# Mutational analysis of a nanobody against a Sphingopyxis TNase-like protein

The target is a TNase-like domain-containing protein from Sphingopyxis, possibly a single domain of it.

Target sequence: MHVIDGDSLTVRQDDAVLTIRLTGLDAVEYRQDCARAAGGGRWTCGREARTALERLAGGGPLHCDLTAKDAYHRTLATCRTLPFPEGIDLSAEMVRQGWAVATDGAYPVEEAEAQAKRRGIWQGDFVRPADWRATHERPATALTAPRPDE

Starting nanobody, numbered sequentially rather than by an antibody scheme: QVQLQESGGGLVQAGGSLRLSCATSTHIDDDYFVAWFRQAPGKEREFVAVLFGSGGSTDYANSVKNRFTISRDNAKNTVYLQMNSLKPEDTAVYYCAAASKDGGTIGRGEVDNWGQGTQVTVSS

This is the structural model for those sequences.
Amino acid sequence: MHVIDGDSLTVRQDDAVLTIRLTGLDAVEYRQDCARAAGGGRWTCGREARTALERLAGGGPLHCDLTAKDAYHRTLATCRTLPFPEGIDLSAEMVRQGWAVATDGAYPVEEAEAQAKRRGIWQGDFVRPADWRATHERPATALTAPRPDE
Amino acid sequence: QVQLQESGGGLVQAGGSLRLSCATSTHIDDDYFVAWFRQAPGKEREFVAVLFGSGGSTDYANSVKNRFTISRDNAKNTVYLQMNSLKPEDTAVYYCAAASKDGGTIGRGEVDNWGQGTQVTVSS
């Protein structure tokens, strides 16, 4: 298991290596910076969001319910540290700690708590992750050796 | 655009060692993960090892754990599979592939243009 950023991880499942996109949230991007509370300057909120997800996952096995693929071929999932209903819901806790905005009507209580307590990204101004992505390039999806018959 | 080329296969006796290479046209640890798969005659392609990039995180199939090591040499843009204590059941064509960390998947039909690979044959 390898955490990519605050809402994505790569896991091995059977005979595949999958990039999983956690559902219900949109975390700040890995290379994204945020503003601290007034007078505090800027901070690497994207790197810290990745670190937060690494800590929550704990390096152990995750229990994921895979649902669908998105328009970018990422596998959508909800993941917990223990089988439902036990352990930590990774998406919920990332939102509660202020590393992500909630999406699709998910985790409204967790987001409200993070906002009210000015946790993480909510301590200052930040670019919404979707807007940040709209201005930054993405790499190619998958690559193999060239076919010799071309 | 990233291109990949496997090499280093051959015939080796059981208990022996072999190192496969996967040459890449660009640096992989910022945006990509690299995996080795293998396919024995009459079997489906199966996962062998993955290198996740930054931080050097790896994972292995249970059948090769503690015998195979995936690694890289950034100066040569090459990913290696060191195979030790080889067994006849390791006989297969070995493939490497890379996928973007932003939505990429290797396996389950997500890579449909696999190359010719490199043959590893382990004699008893």
């Amino acid at each position: 298991m390898h955490v990519i950023d605050g809402d994505s991880l790569t896991v091995r499942q059977d005979d595949a290596v999958l990039t999983i996109r956690l559902t219900g949230l949109d975390a700040v991007e890995y290379r994204q910076d945020c503003a601290r509370a007034a007078g505090g300057g800027r901070w690497t909120c994207g790197r810290e969001a990745r670190t937060a997800l690494e800590r929550l996952a704990g390096g152990g096995p995750l229990h994921c319910d895979l649902t669908a693929k998105d328009a970018y071929h990422r596998t959508l999932a909800t993941c917990r540290t223990l089988p439902f209903p036990e352990g930590i819901d990774l998406s919920a806790e990332m939102v509660r700690q202020g590393w992500a905005v909630a999406t699709d009507g998910a985790y409204p209580v967790e987001e409200a708590e993070a906002q009210a307590k000015r946790r993480g990204i909510w301590q200052g101004d930040f670019v919404r992750p979707a807007d940040w992505r709209a201005t930054h390039e993405r790499p190619a999806t998958a690559l193999t050796a060239p076919r010799p018959d071309e | 655009q990233v291109q990949l080329q496997e090499s280093g296969g051959g015939l080796v006796q059981a208990g022996g060692s072999l190192r496969l290479s996967c040459a890449t046209s660009t640096h992989i640890d910022d945006d990509y993960f690299v995996a080795w798969f293998r396919q024995a005659p009459g079997k489906e392609r199966e996962f062998v090892a993955v290198l996740f990039g930054s931080g050097g995180s790896t994972d292995y199939a249970n059948s090769v754990k503690n015998r195979f090591t995936i690694s890289r040499d950034n100066a040569k843009n090459t990913v290696y599979l060191q195979m030790n204590s080889l067994k006849p059941e390791d006989t297969a064509v070995y493939y490497c592939a890379a996928a973007s960390k932003d939505g990429g998947t290797i396996g389950r039909g997500e890579v449909d243009n696999w190359g010719q690979g490199t043959q590893v044959t382990v004699s008893s």

All structures and binding outcomes here are computed predictions, with no measured affinities behind them.

## Glycine 103 to asparagine and threonine 105 to tyrosine

This pair of CDR3 mutations is predicted to be beneficial. Gly103 only grazes the target, whereas Asn103 hydrogen-bonds to the backbone of target Tyr72 and rests against Arg74. Tyr105 retains threonine's contact with target Leu18, and its larger ring also reaches Ala16, which binder Arg108 releases as the pose shifts. Either mutation could account for the gain, and the mutant becomes the current lead.

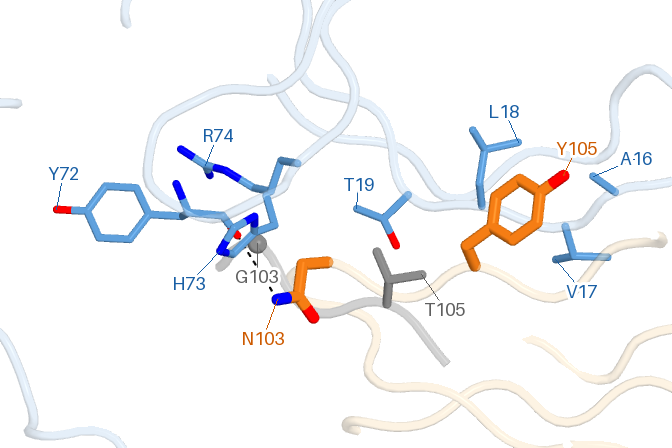
Glycine 103 to asparagine and threonine 105 to tyrosine near target Ala16, Leu18, Tyr72 and Arg74, with old side chains gray, new ones orange and target residues blue. In every panel, a dashed line is a polar contact in that particular model; the discussion ignores those that don't recur across predictions.

## Aspartate 31 to leucine and aspartate 102 to serine

Predicted affinity decreases sharply, and the mutant has no reliable pose. In the current lead, Asp31 in CDR1 and Asp102 in CDR3 both form salt bridges with target Arg147. Removing both negative charges at once may be responsible.

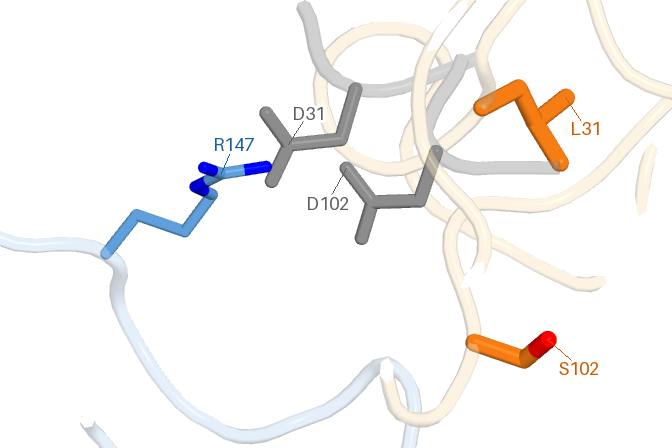
Aspartate 31 to leucine and aspartate 102 to serine, overlaid on the earlier pose near target Arg147.

## Phenylalanine 52 to isoleucine and isoleucine 106 to aspartate

The mutant scores far below the current lead and cannot be placed with confidence. Phe52 in CDR2 lies against target Met1, His2 and Thr10, while Ile106 in CDR3 hydrogen-bonds backbone to backbone with target Val17. Losing the flat ring, or putting a charge beside a hydrophobic strand residue, could each be costly.

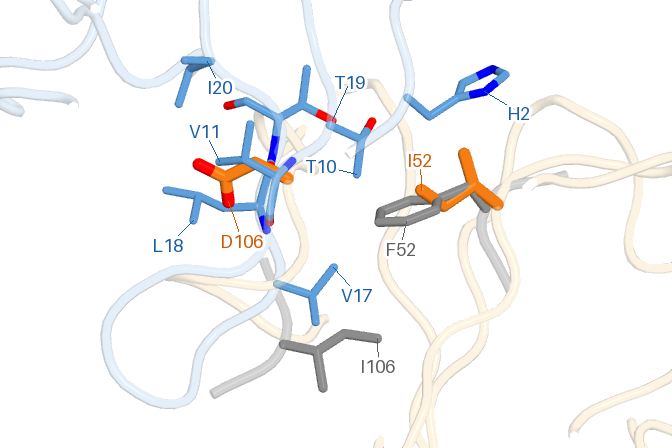
Phenylalanine 52 to isoleucine and isoleucine 106 to aspartate, overlaid on the earlier pose near target His2, Thr10 and Val17.

## Serine 54 to glycine and serine 57 to asparagine

The modelled interface improves, and both CDR2 mutations are carried forward. Ser54 has no stable contact, but Gly54 and its neighbor Gly53 now make backbone hydrogen bonds to target His2. Asn57, like the serine before it, only brushes the target's N-terminal end. Glycine's flexibility may let the loop turn toward His2, although its effect is not isolated.

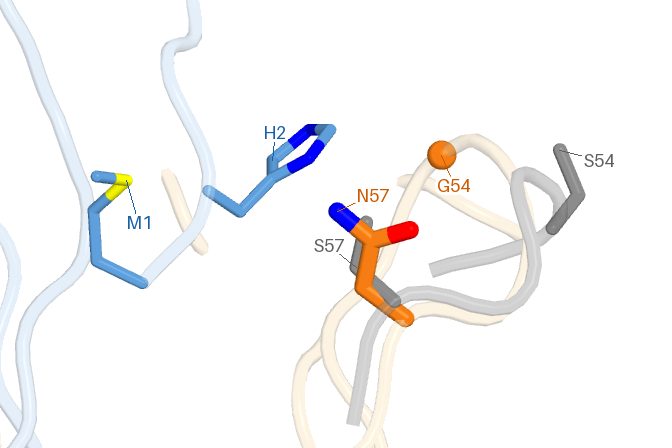
Serine 54 to glycine and serine 57 to asparagine near target Met1 and His2.

## Phenylalanine 52 to tyrosine and glycine 104 to glutamine

These mutations are predicted to be strongly deleterious, leaving the pose uncertain. Tyrosine adds only a hydroxyl to the ring that meets target Met1, His2 and Thr10. Gly104 in CDR3 pairs its backbone with that of target Thr19, a close approach that may leave no room for glutamine.

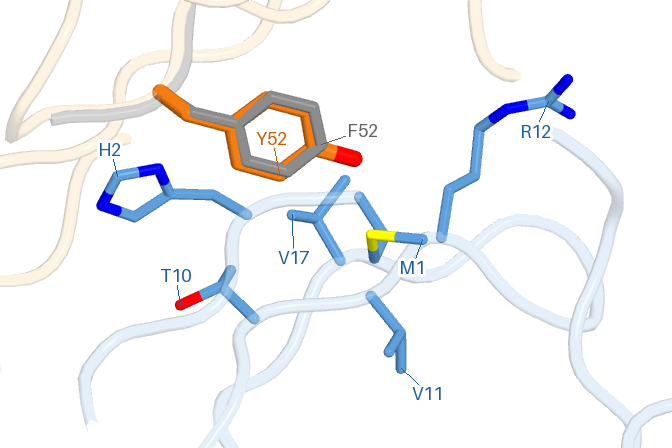
Phenylalanine 52 to tyrosine, overlaid on the earlier pose near target Met1, His2 and Thr10.

## Phenylalanine 52 to arginine and lysine 101 to valine

Computed affinity falls steeply, with no dependable binding geometry. Arginine puts a flexible, charged chain where the ring covers target Met1, His2 and Thr10, plausibly a poor fit. In CDR3, Lys101 touches target Ile4 and makes a backbone hydrogen bond to Thr19; valine's share in the decline is unclear.

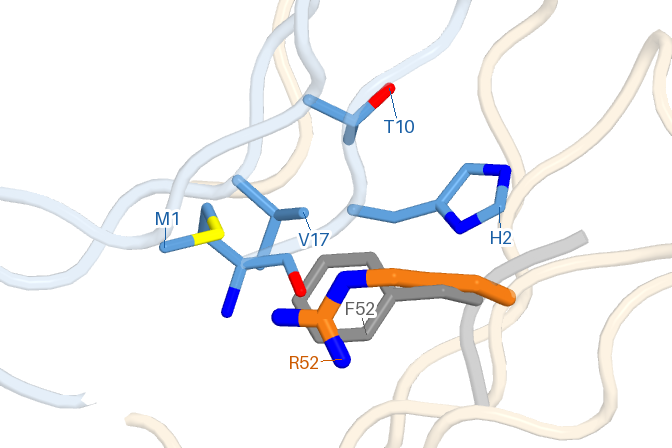
Phenylalanine 52 to arginine, overlaid on the earlier pose near target Met1, His2, Thr10 and Val17.

## Phenylalanine 33 to tryptophan and glycine 104 to isoleucine

The modelled interface deteriorates severely, and no convincing pose emerges. Phe33 in CDR1 sits against target Thr10, Val17 and Leu18, and Gly104 bonds to the backbone of target Thr19. Both mutations add bulk, so crowding at either site is possible.

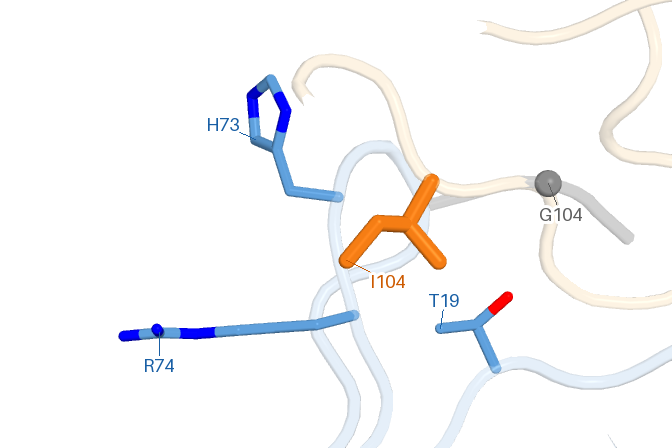
Glycine 104 to isoleucine near target Thr19, His73 and Arg74.

## Aspartate 102 to leucine and glycine 107 to methionine

This mutant ranks well below the current lead, with its placement unresolved. Asp102 now only skims target Thr19 and Arg74, and Gly107 skims target Asp15 and Ala16. Such light contacts do not explain the loss, though replacing glycine might disturb the shape of CDR3.

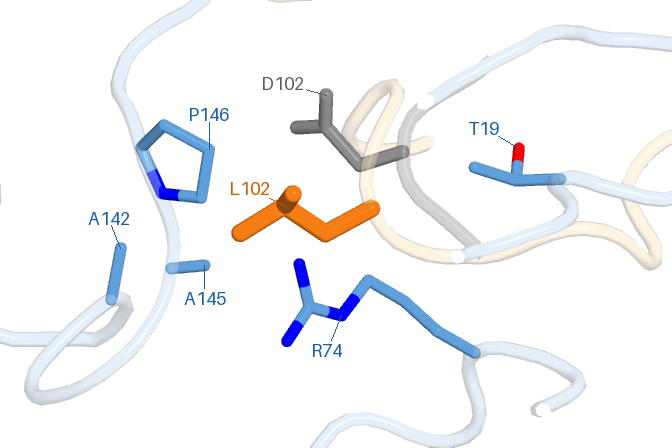
Aspartate 102 to leucine near target Thr19 and Arg74.

## Asparagine 57 to aspartate and isoleucine 106 to valine

Predicted affinity decreases markedly. Asp57 turns a marginal contact into a hydrogen bond with target His2, and Val106 preserves the backbone bond to target Val17. However, the pose shifts, separating binder Phe33 from target Leu18 and framework Phe37 from target Asp15. A new hydrogen bond thus need not mean a better overall fit.

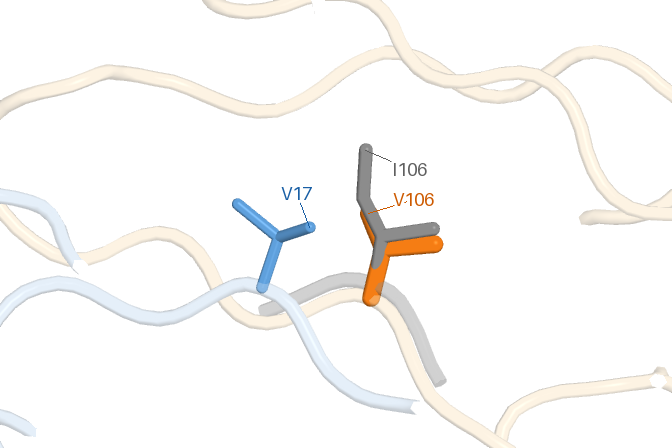
Isoleucine 106 to valine near target Val17, with the old binder overlaid on the new pose.

## Phenylalanine 33 to tryptophan and tyrosine 105 to leucine

The combination is predicted to be highly deleterious and yields no trustworthy pose. Leucine removes the aromatic ring lying over target Ala16 and Leu18. Tryptophan 33 accompanies a large loss for a second time, suggesting limited space beside target Thr10 and Val17.

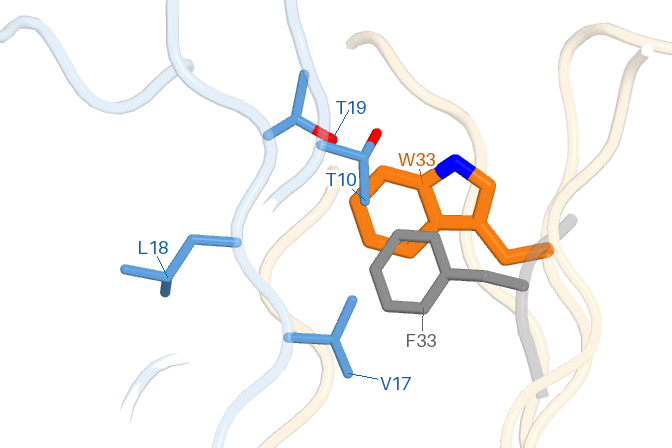
Phenylalanine 33 to tryptophan near target Thr10, Val17, Leu18 and Thr19.

## Glycine 104 to methionine and isoleucine 106 to leucine

The mutant scores far below the current lead, without a settled pose. The original residues bond to the backbones of target Thr19 and Val17, respectively. Both replacements could in principle keep those bonds, but added bulk at 104 or altered branching at 106 may disrupt the pairing.

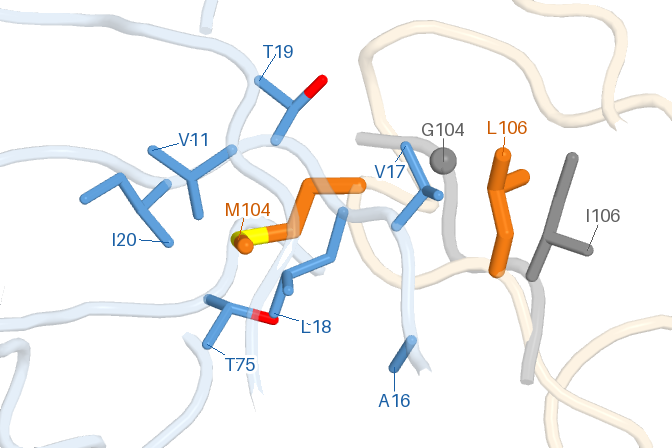
Glycine 104 to methionine and isoleucine 106 to leucine, overlaid on the earlier pose near target Val17 and Thr19.

## Phenylalanine 52 to tryptophan and glycine 53 to glutamate

Here the modelled interface deteriorates greatly, and the docking is indeterminate. Phe52 and Gly53 both meet target His2, through packing and a backbone hydrogen bond, respectively. A larger ring and a new charged side chain may overfill this stretch of CDR2.

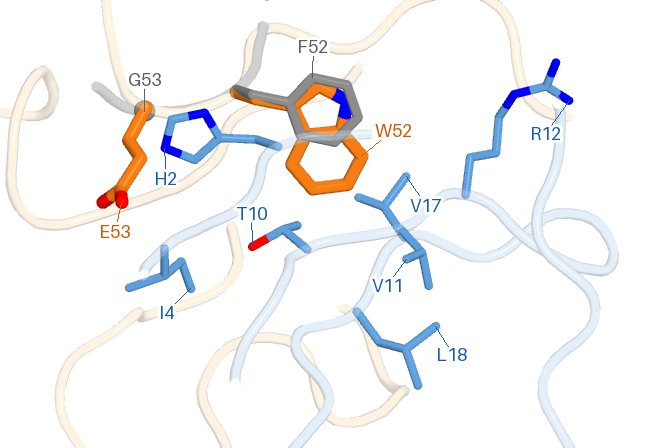
Phenylalanine 52 to tryptophan and glycine 53 to glutamate, overlaid on the earlier pose near target His2 and Thr10.

## Lysine 101 to valine and asparagine 103 to threonine

This pair is predicted to be neutral, so the current lead stands. Val101 keeps the backbone bond to target Thr19 but loses Ile4, and Thr103 only brushes target Arg74, where asparagine packs. Binder Phe33 also loses target Leu18, and Gly54 its bond to target His2. Valine's tolerance here points to Arg52 as the likelier problem in their earlier pairing.

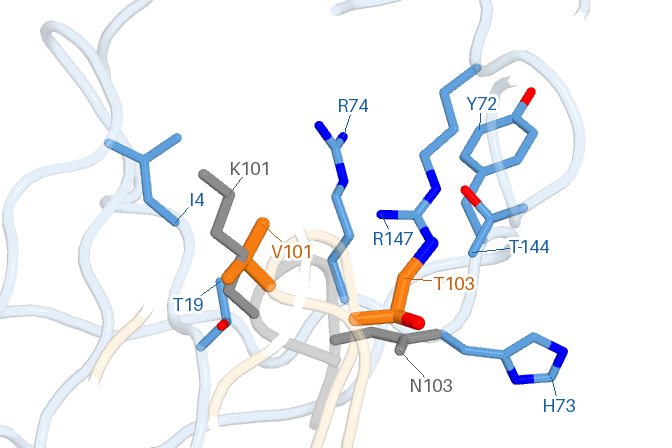
Lysine 101 to valine and asparagine 103 to threonine near target Ile4, Thr19 and Arg74.

## Lysine 101 to valine and aspartate 102 to arginine

Predicted affinity increases, making this mutant the current lead. Val101 again keeps the bond to target Thr19, and the same contacts with target Ile4, Leu18 and His2 disappear. Arg102 only grazes target Thr19, Arg74 and Ala140, so the contacts do not explain the gain. Comparison with the preceding mutant suggests a benefit from Arg102, from retaining Asn103, or from both.

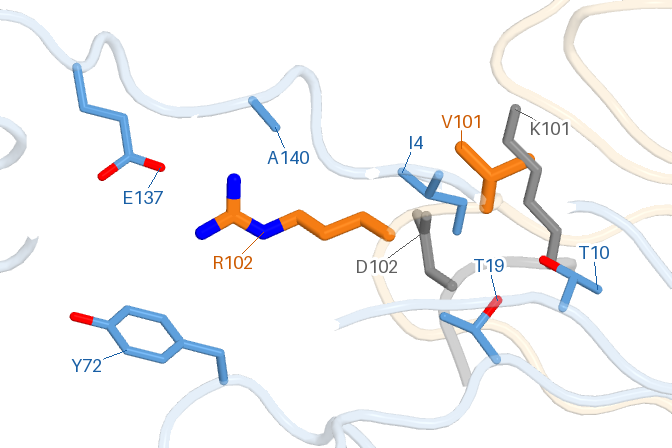
Lysine 101 to valine and aspartate 102 to arginine near target Ile4, Thr19 and Ala140.

## Phenylalanine 33 to isoleucine and serine 100 to threonine

These mutations are predicted to be deleterious. Ile33 still touches target Thr10 but no longer reaches Val17, while Thr100 in CDR3, like serine, hardly meets target Thr19. The lost hydrophobic contact is the likelier cause. Together with the tryptophan mutants, this suggests that phenylalanine is well sized for position 33.

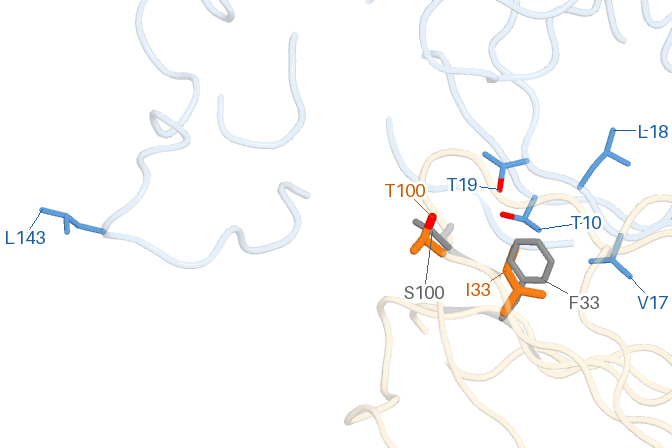
Phenylalanine 33 to isoleucine and serine 100 to threonine near target Thr10, Val17 and Thr19.

## Glycine 53 to aspartate and glycine 55 to aspartate

Computed affinity drops heavily, and no pose is well supported. Gly53 makes a backbone hydrogen bond to target His2, which Gly55 lightly touches. Two nearby carboxylates could repel each other or distort this glycine-rich turn.

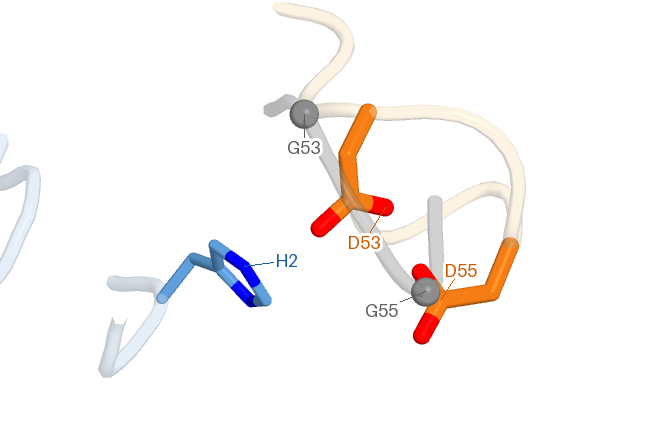
Glycine 53 to aspartate and glycine 55 to aspartate, overlaid on the earlier pose near target His2.

## Asparagine 57 to glutamine and isoleucine 106 to threonine

The mutant falls far below the current lead and lacks a credible pose. Asn57 now hydrogen-bonds to the backbone of target Met1, which the longer glutamine may overshoot. Threonine keeps isoleucine's branching but is smaller and polar, perhaps weakening support for the backbone pairing with target Val17.

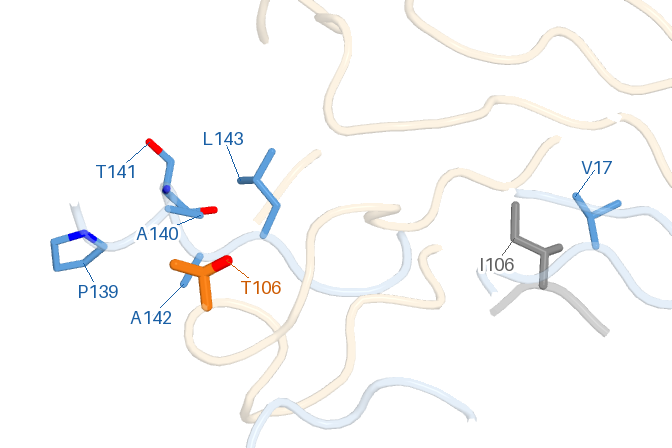
Isoleucine 106 to threonine, overlaid on the earlier pose near target Val17.

## Asparagine 57 to threonine and asparagine 113 to tyrosine

The modelled interface deteriorates substantially. Thr57 loses the bond to target Met1, and neither residue at CDR3 position 113 makes a lasting contact. The pose shifts, bringing binder Glu110 into a salt bridge with target Lys69 that apparently fails to compensate.

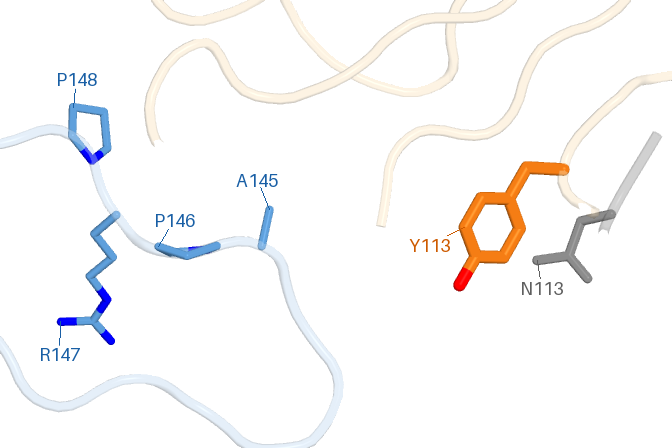
Asparagine 113 to tyrosine near target Ala145, Pro146, Arg147 and Pro148.

## The final design

The best design carries Gly54, Asn57, Val101, Arg102, Asn103 and Tyr105. It scores far above the starting nanobody, and its predicted interface is moderately confident.

Final sequence: QVQLQESGGGLVQAGGSLRLSCATSTHIDDDYFVAWFRQAPGKEREFVAVLFGGGGNTDYANSVKNRFTISRDNAKNTVYLQMNSLKPEDTAVYYCAAASVRNGYIGRGEVDNWGQGTQVTVSS

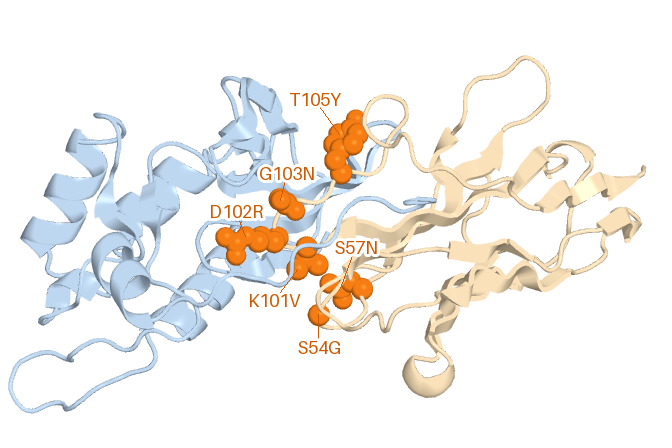
The final complex, with the target pale blue, the binder pale orange and side chains that differ from the start as orange spheres.

## What the predictions favor

The predictions favor a CDR3 that runs along target Ala16 to Thr19, with backbone hydrogen bonds from binder positions 101, 104 and 106. Glycine appears best at 104 and isoleucine at 106, with aromatic Tyr105 covering target Ala16 and Leu18. Asn103 offers an amide to the backbone of target Tyr72, while 101 accepts lysine or valine.

Phenylalanine is favored at binder positions 33 and 52, over target Thr10 and Val17 and over target Met1, His2, Thr10 and Val11, respectively. A glycine-rich CDR2 turn followed by Asn57 suits the target's N-terminus. Binder Phe37, Phe47, Val50 and Tyr60, along with the salt bridge from Asp59, engage target Arg12, Asp15 and Val17, but remain untested.

The changes to avoid are adding a side chain at 104, putting acids in the CDR2 turn, and replacing Phe33, Phe52, Asn57 or Ile106, even conservatively. Because every mutant carries two mutations, these preferences are inferred from recurring patterns.